This site, on a pyridoxal phosphate-dependent enzyme from Bacillales, poses a mixed chemical problem. Its strands expose aromatic and aliphatic side chains among lysines, while nearby loops put acids beside an arginine. An antibody Fv has to cover the nonpolar surface without burying those charges unpaired. All structures and binding outcomes here are computational predictions, not measured results.

Target: MERYITRGIANYLPAMLQQQLWKLVAQRENEQFKELEEIDYFHIFQFNMHNSQLYIKHKQERPEYVKIHKANYSKAININKVYIIREDDVDLSYYVMLLPEEY

Starting design: VH: QVQLQQSGPRLVRPSQTLSLTCAISGDSLSKPLSKHSWIRQSPSRGLEWLGRTLQLLRFYNDYAVSVKSRITVNPDTSRNQFTLQLNSVTPEDTALYYCARRVEGSDDSDDYSEYWGQGTLVTVSS VL: QSALTQPASVSGSPGQSITISCTGTSSDIKNYELLSWYQQHPDKAPKVLLYEVSTRASGVSSRFSGSKSGNTASLTISGLQAEDQADYHCSSYDSSNNLVFGGGTKLTVL

Co-folded model of the target and the binder:
Amino acid sequence: MERYITRGIANYLPAMLQQQLWKLVAQRENEQFKELEEIDYFHIFQFNMHNSQLYIKHKQERPEYVKIHKANYSKAININKVYIIREDDVDLSYYVMLLPEEY
Amino acid sequence: QVQLQQSGPRLVRPSQTLSLTCAISGDSLSKPLSKHSWIRQSPSRGLEWLGRTLQLLRFYNDYAVSVKSRITVNPDTSRNQFTLQLNSVTPEDTALYYCARRVEGSDDSDDYSEYWGQGTLVTVSS
Amino acid sequence: QSALTQPASVSGSPGQSITISCTGTSSDIKNYELLSWYQQHPDKAPKVLLYEVSTRASGVSSRFSGSKSGNTASLTISGLQAEDQADYHCSSYDSSNNLVFGGGTKLTVL
């Protein structure tokens, strides 16, 4: 499955975090597949700093899902939210990682 | 400012269909990650979620198991409203009905917003 | 019976802290991170106070805080005020992905 990022992601989200988010999507969709659940294609990631540790809150809306992960990145970032969405075109399905304002 | 305005009949006969409308002003029904729900409240059962329509890639409708055989929730983007249809009502469906809108924030750090309609008391009686 | 159990009533005096519990089972509640708290004054619609256990909705006083431990979530109101007198509901999602509400707790401020 093709994976794309927007200019905003390329410019402002560290590559280590990008890589971690792709892993979280793959893990969650594999869980949904194993549970015979319909796959929610809209992934929401929120970043929060707590006690000098960056955390990632991974959310979906159908079914409602939330899970908190420690980030593989130790510095502050200027982004608090990222989306990963699957797009289905007539001949192509692909994922896009983007900022909410780019959607 | 976002507002939800409910309308519909307040008295419905047993076995008929209860129909309610919730009109949204100040924002779009089809805003991504928006969830529009019907919830009712009665003295004996408290707050009960009935169902909702959710805008992801398209509208997805999901319903409470307890009413799934009798309920339809329909988004209407042309009128910026959503409706409840509850078939084959009985006196047990007498309740205060609310519509509600929840949006996972679609821009910057703002965020979760939630709005409720004013409520419509519906009596099911002969 | 609701899948989320709350005490029927609690009371406190102005300035005190009170805690309202919301308890489910691991078989009935899908994910305790998806828990919300609502305040409802008489003849008014519910208003969200907290979502995702402890996150305050916009405009909600820091006197309201939330936590969870195991299958129990807690709403704590510190510095209790007369206007806090209301019904309080918790909500989460059951194993069928239906939104469920606790039975509600009437808070009386004496």
């Amino acid at each position: 499955m093709e994976r794309y990022i927007t200019r905003g992601i390329a410019n402002y989200l560290p590559a280590m975090l990008q890589q971690q988010l792709w892993k979280l999507v793959a893990q969650r969709e594999n869980e949904q597949f194993k549970e015979l659940e319909e796959i929610d294609y809209f992934h929401i990631f929120q970043f929060n700093m707590h006690n000098s540790q960056l955390y990632i809150k991974h959310k979906q809306e159908r079914p409602e899902y939330v899970k908190i992960h420690k980030a593989n990145y130790s510095k502050a970032i200027n982004i608090n939210k990222v989306y990963i969405i699957r797009e289905d075109d007539v001949d192509l399905s692909y994922y896009v990682m983007l900022l909410p304002e780019e959607y | 400012q976002v507002q939800l305005q409910q309308s519909g009949p307040r008295l419905v006969r047993p076995s008929q269909t209860l129909s309610l409308t919730c009109a949204i002003s100040g924002d779009s029904l089809s805003k991504p990650l928006s969830k529009h729900s019907w919830i009712r409240q009665s003295p004996s059962r408290g707050l009960e979620w009935l169902g909702r329509t959710l805008q992801l890639l398209r509208f997805y409708n999901d319903y409470a198991v307890s009413v799934k055989s009798r309920i339809t929730v329909n988004p209407d983007t042309s009128r910026n409203q959503f409706t409840l249809q509850l078939n084959s009502v009985t006196p047990e469906d007498t309740a205060l009905y609310y519509c509600a809108r929840r949006v996972e924030g679609s821009d910057d750090s703002d965020d979760y917003s939630e709005y409720w309609g004013q409520g419509t008391l519906v009596t099911v009686s002969s | 019976q609701s899948a989320l159990t709350q005490p029927a009533s609690v009371s406190g005096s102005p300035g005190q802290s009170i805690t309202i519990s919301c308890t489910g089972t691991s078989s009935d509640i899908k994910n305790y991170e998806l828990l919300s708290w609502y305040q409802q004054h008489p003849d008014k619609a519910p208003k969200v106070l907290l979502y995702e256990v402890s996150t305050r909705a916009s405009g909600v006083s820091s006197r309201f805080s939330g936590s969870k431990s195991g299958n129990t979530a807690s709403l704590t109101i510190s510095g209790l005020q007369a206007e806090d007198q209301a019904d309080y509901h918790c909500s989460s999602y059951d194993s069928s992905n239906n939104l469920v509400f606790g039975g509600g707790t009437k808070l009386t401020v004496l």

Binder residues carry H: for heavy chain or L: for light chain, and target residues have no prefix. Numbering runs sequentially along each chain. The starting design is the first lead.

## Step 1: two leucines

H:L33G removes a CDR-H1 side chain resting on F42, I44 and Y83, and H:L56I reshapes another touching F42. The pair scores far below the current lead, with no reliable pose. Glycine probably leaves the hydrophobic patch uncovered and loosens the loop, though the isoleucine may contribute.

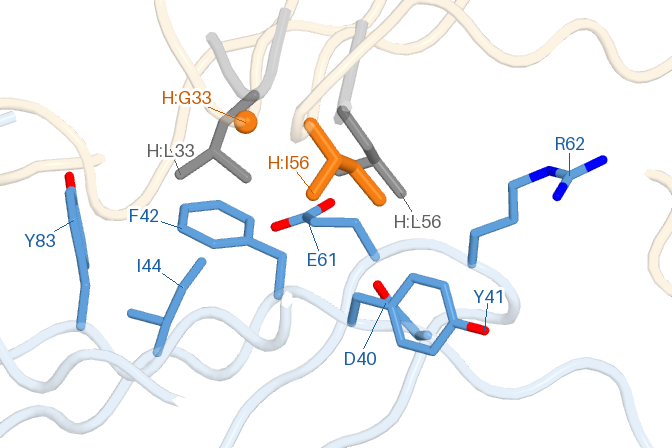
H:L33G and H:L56I near F42, I44 and Y83, with old side chains gray, new ones orange and target residues blue. Dashes in these pictures mark polar contacts in a single prediction; the text follows the consensus of the predictions, so the two can differ.

## Step 2: the CDR-H3 edge

H:S106P replaces a serine grazing P100, and H:D108I an aspartate brushing N80 and K81. The variant scores about level and is not kept. H:I108 lies against N80 and hydrogen-bonds to it through backbone, while H:P106 only skims Y83 and P100. The added contacts bring no evident benefit.

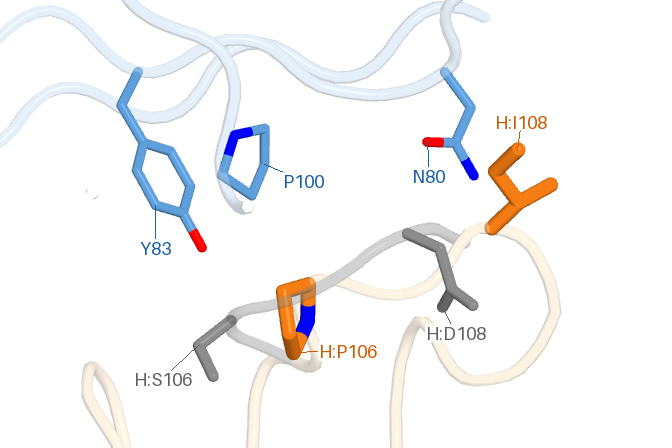
H:S106P and H:D108I with N80, Y83 and P100.

## Step 3: across the heavy loops

H:P32L, H:Y60Q, H:N61W and H:R102H alter, respectively, contact with Y103, packing against R62, a faint touch on R62 and a salt bridge to E61. Together they score far below the current lead. No dependable pose emerges, so poorer recognition of E61 and R62 is only a plausible explanation.

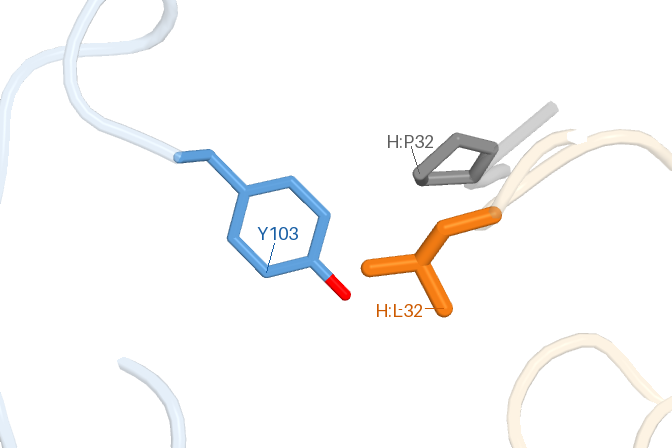
H:P32L beside Y103, overlaid on the earlier pose.

## Step 4: hydrophobic sizes

H:L33W enlarges the leucine on F42, I44 and Y83, H:L56F enlarges its neighbor on F42, and H:L54V shortens the one against E61 and R62. This scores far below the current lead, and its placement is uncertain. Two new rings may crowd F42, or valine may fall short of the loop.

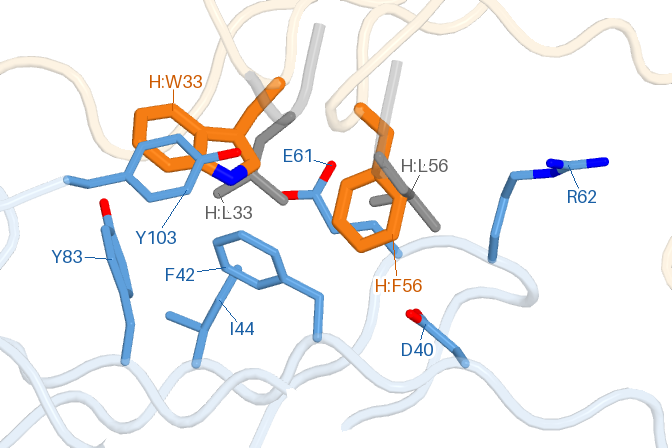
H:L33W and H:L56F around F42, I44 and Y83.

## Step 5: CDR-H2 and CDR-L1

H:Y60F and H:N61R change residues that rest on and graze R62, respectively. L:K30R changes one brushing E37 and P63, and L:N31E one hydrogen-bonded to the V66 backbone. The set scores far below the current lead, without a trustworthy pose. Repulsion between H:R61 and R62 is one possible cause.

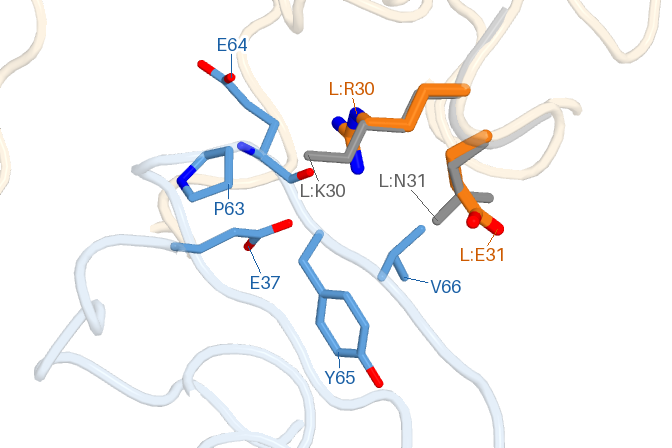
L:K30R and L:N31E near E37, P63 and V66, overlaid on the earlier pose.

## Step 6: around E64 and V66

H:K35L removes salt bridges to E61 and E64. L:E33F changes a contact with V66, L:L34V trims a leucine spanning E64, Y65 and V66, and L:T55Q lengthens a residue just reaching K57. The result scores far below the current lead and cannot be placed reliably. Unpaired acids or looser packing could be responsible.

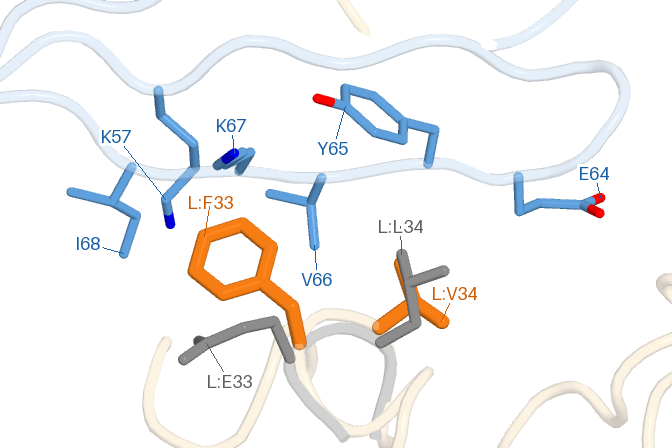
L:E33F and L:L34V along E64, Y65 and V66, overlaid on the earlier pose.

## Step 7: light-chain charges

L:E52Q neutralizes the partner of K57 and K59, L:Y93R replaces a ring that covers and hydrogen-bonds to E64, and H:S106Y enlarges the serine near P100. They score far below the current lead. The pose is unresolved, but leaving two target lysines without their carboxylate is plausibly costly.

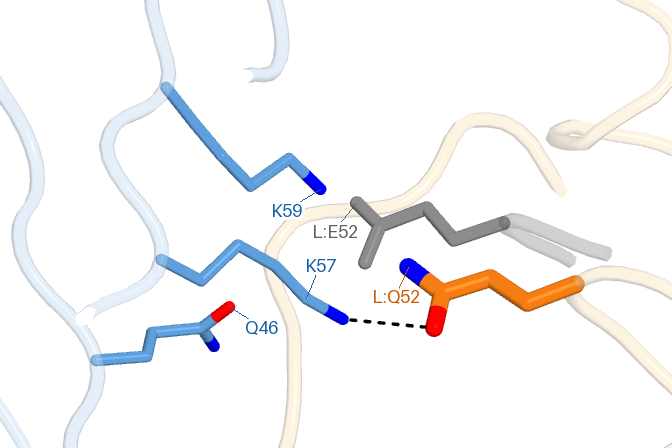
L:E52Q with Q46, K57 and K59.

## Step 8: facing the charged loop

H:R52D reverses a charge paired with E64 and close to R62. H:Y60W, L:E33W and L:N97V change residues lying against R62, V66 and P63, respectively. The combination scores far below the current lead, with no settled pose. Aspartate might suit R62, but it probably repels E64, and the tryptophans may not fit.

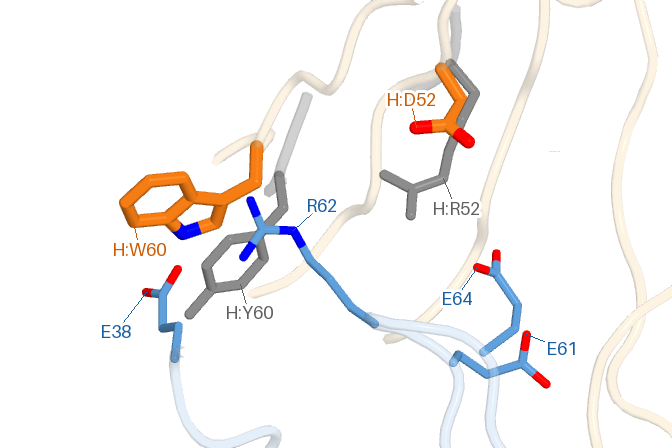
H:R52D and H:Y60W near E61, R62 and E64, overlaid on the earlier pose.

## Step 9: an acid beside R62

H:Y60D replaces the ring against R62, and H:S106L the serine grazing P100. This pair scores far below the current lead and yields no credible pose. Since H:S106 tolerates proline in step 2, suspicion falls on losing the tyrosine, whose broad face may suit arginine better than a short acid does.

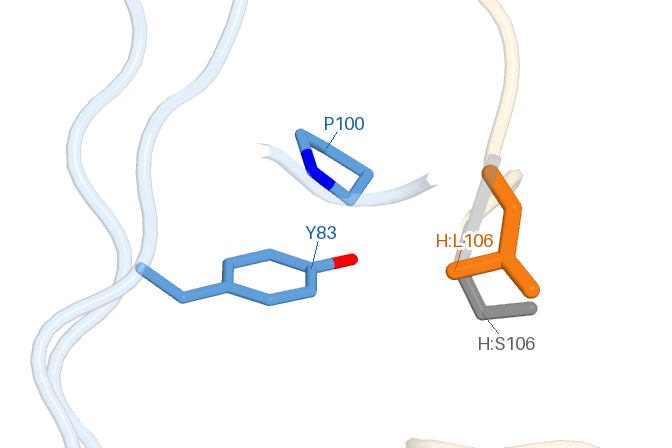
H:S106L with Y83 and P100.

## Step 10: heavy-chain aromatics

H:L33W changes the leucine on F42, I44 and Y83, and H:R52Q removes a salt bridge to E64. H:L57Y enlarges a residue skimming I85 and R86, and H:D107W one lacking steady contact. The variant scores below the current lead, its pose uncertain. Tryptophan at H:33 accompanies a drop here and in step 4, hinting at limited room.

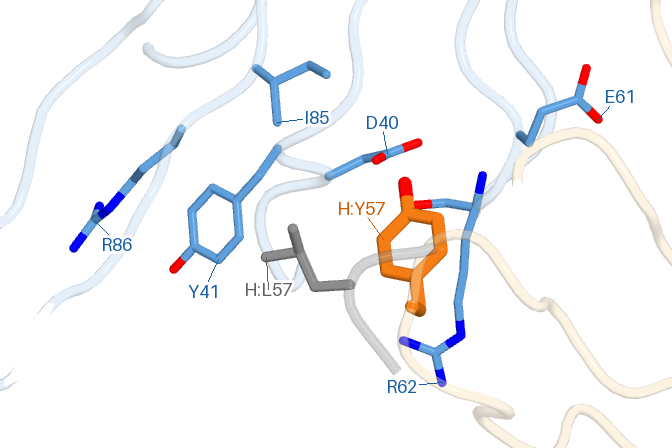
H:L57Y near I85 and R86, overlaid on the earlier pose.

## Step 11: an acid in CDR-L1

L:L34E replaces the leucine across E64, Y65 and V66, while H:S109H changes a serine with no stable partner. They score far below the current lead. No firm pose is available, but a carboxylate here would probably shed water, lose hydrophobic packing and face the like charge of E64.

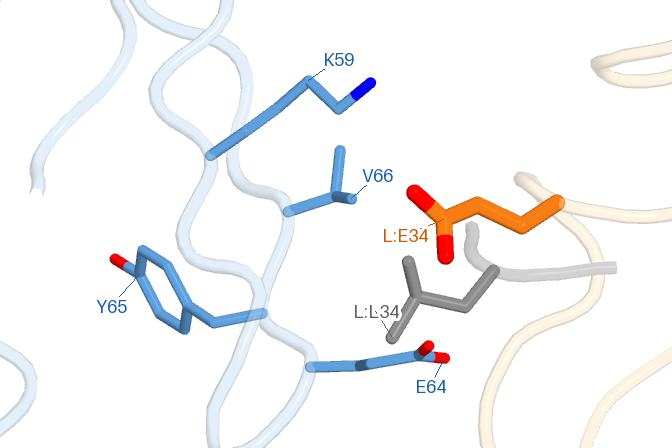
L:L34E with K59, E64, Y65 and V66.

## Step 12: tryptophan and proline

H:F59W and H:S109P alter residues that make no lasting target contact. The pair scores above the current lead and replaces it. H:P109 now rests on N80, H:W59 still has no steady partner, and H:L56 leaves F42. Proline may stiffen CDR-H3 in a useful shape, although an indirect effect of the tryptophan is also possible.

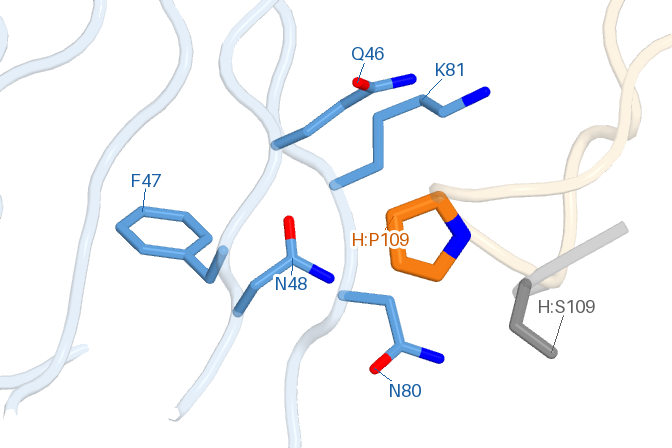
H:S109P near Q46, N48 and N80, with the old binder overlaid on the new pose.

## Step 13: adjacent aspartates

H:D107M and H:D108N remove two CDR-H3 charges, neither in steady contact with the target. The variant scores far below the current lead and lacks a reliable pose. Direct contacts do not explain this. The acids may shape the loop or attract target lysines from a distance, and the tolerance of H:D108I in step 2 points tentatively to H:D107.

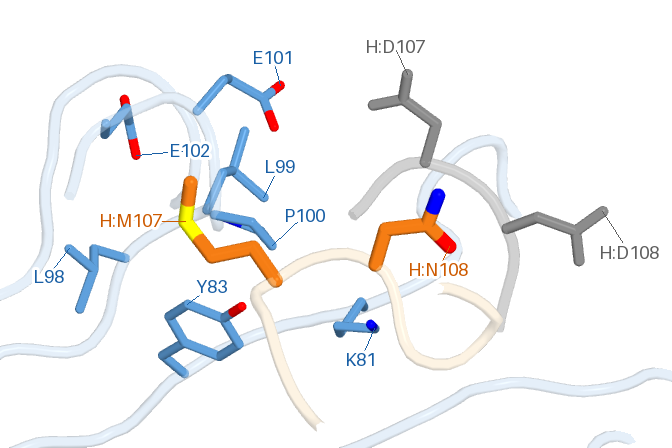
H:D107M and H:D108N near K81, Y83 and P100, overlaid on the earlier pose.

## Step 14: one lysine in, one out

H:L56K replaces a leucine now against R62, and L:K30G removes a lysine now paired with E37. The variant scores roughly even with the current lead, which stays. H:K56 forms salt bridges to D40 and E61, lies on F42 and makes a backbone hydrogen bond to Y103. L:Y32 gains packing on Y65 and K67. Lost bonds from L:K30 to E37, H:R102 to E61 and L:N31 to V66 may offset these gains.

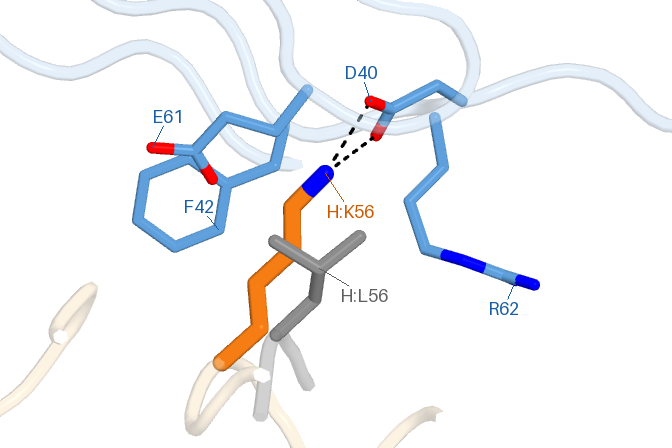
H:L56K among D40, F42, E61 and R62.

## Step 15: around the aromatic patch

H:P32L changes the proline on Y103, and H:L56K the leucine on R62. H:G105N replaces a glycine with a backbone hydrogen bond to K81, and L:L99W a leucine without steady contact. Scoring above the current lead, this set is carried forward.

H:L32 reaches F42 and Y83 as well as Y103, which H:L57 also now touches. H:K56 pairs with D40 and lies along F42 and R62. Neither H:N105 nor L:W99 holds a contact, and H:L54 and H:R102 let go of E61. Fuller coverage of the aromatics by H:L32 is a likely contributor, but no variant isolates it, and the same mutation belongs to the low-scoring set in step 3.

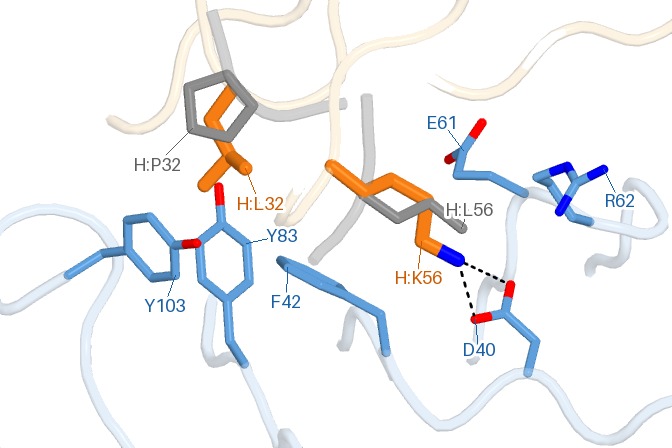
H:P32L and H:L56K with D40, F42, R62, Y83 and Y103.

## Step 16: CDR-L1 and CDR-L3

L:K30R changes the partner of E37, L:N31D the residue hydrogen-bonded to the V66 backbone, and L:Y93W the ring against E64. The variant scores above the current lead and takes its place.

L:W93 stays against E64, but L:R30 has no steady contact and L:D31 merely grazes K67. Elsewhere, L:Y32 settles on Y65, and H:K56 adds a salt bridge to E61. H:K35 trades both its salt bridges for packing on E61, and H:R52 no longer sits close to the like charge of R62. The benefit may come from this broader rearrangement of packing and charge.

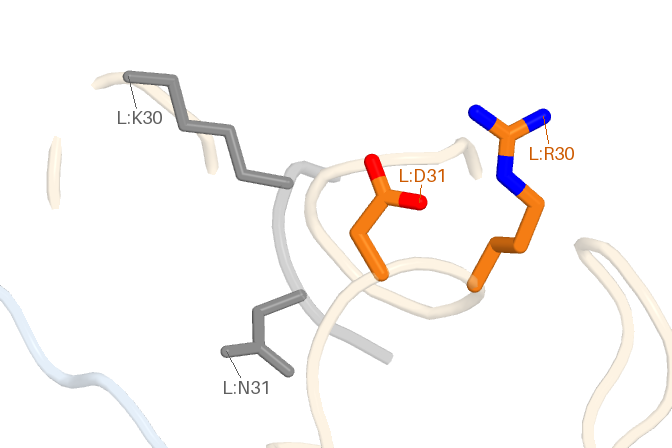
L:K30R and L:N31D, with the old binder overlaid on the new pose and no target residue close enough to draw.

## What the predictions favor

The best design is that of step 16, which scores far above the start and has a confidently predicted interface. It carries H:P32L, H:L56K, H:F59W, H:G105N, H:S109P, L:K30R, L:N31D, L:Y93W and L:L99W.

Final design: VH: QVQLQQSGPRLVRPSQTLSLTCAISGDSLSKLLSKHSWIRQSPSRGLEWLGRTLQKLRWYNDYAVSVKSRITVNPDTSRNQFTLQLNSVTPEDTALYYCARRVENSDDPDDYSEYWGQGTLVTVSS VL: QSALTQPASVSGSPGQSITISCTGTSSDIRDYELLSWYQQHPDKAPKVLLYEVSTRASGVSSRFSGSKSGNTASLTISGLQAEDQADYHCSSWDSSNNWVFGGGTKLTVL

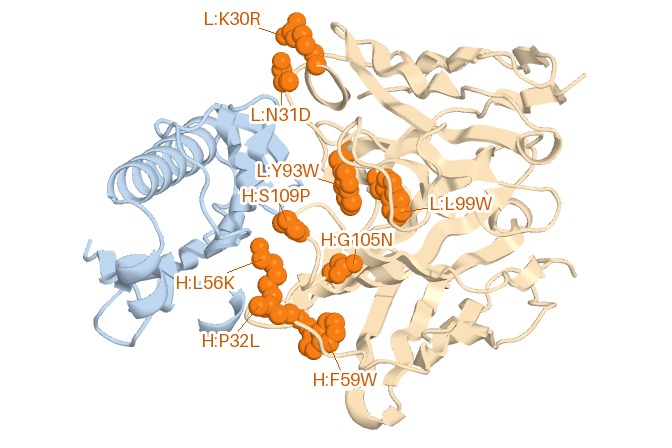
The whole final complex, with the target pale blue, the binder pale orange and side chains that differ from the start as orange spheres.

The predictions favor leucine-sized hydrophobes at H:32, H:33 and H:57, which together cover F42, I44, Y83, I85 and Y103. At the edge of that patch, lysine at H:56 offers a carbon chain to F42 and a charge to D40 and E61. A second packing surface, from E64 to I68, takes leucine at L:34, aromatics at L:32 and L:93, and a backbone hydrogen bond from L:E33.

Around these surfaces, the modelled interface matches charges: H:R52 with E64, H:D62 with R62, H:E104 with K81, and L:E52 with K57 and K59. H:L54 and H:Y60 also lie against R62, while H:P109 extends the interface to N80.

Because the mutations come in groups, advice on single positions remains an inference. The predictions argue against glycine or tryptophan at H:33, an acid at L:34, replacing H:Y60, removing the charge of H:R52 or L:E52, and neutralizing H:D107 and H:D108 together. They favor keeping the existing leucine packing at H:33 and L:34 and widening the coverage around it.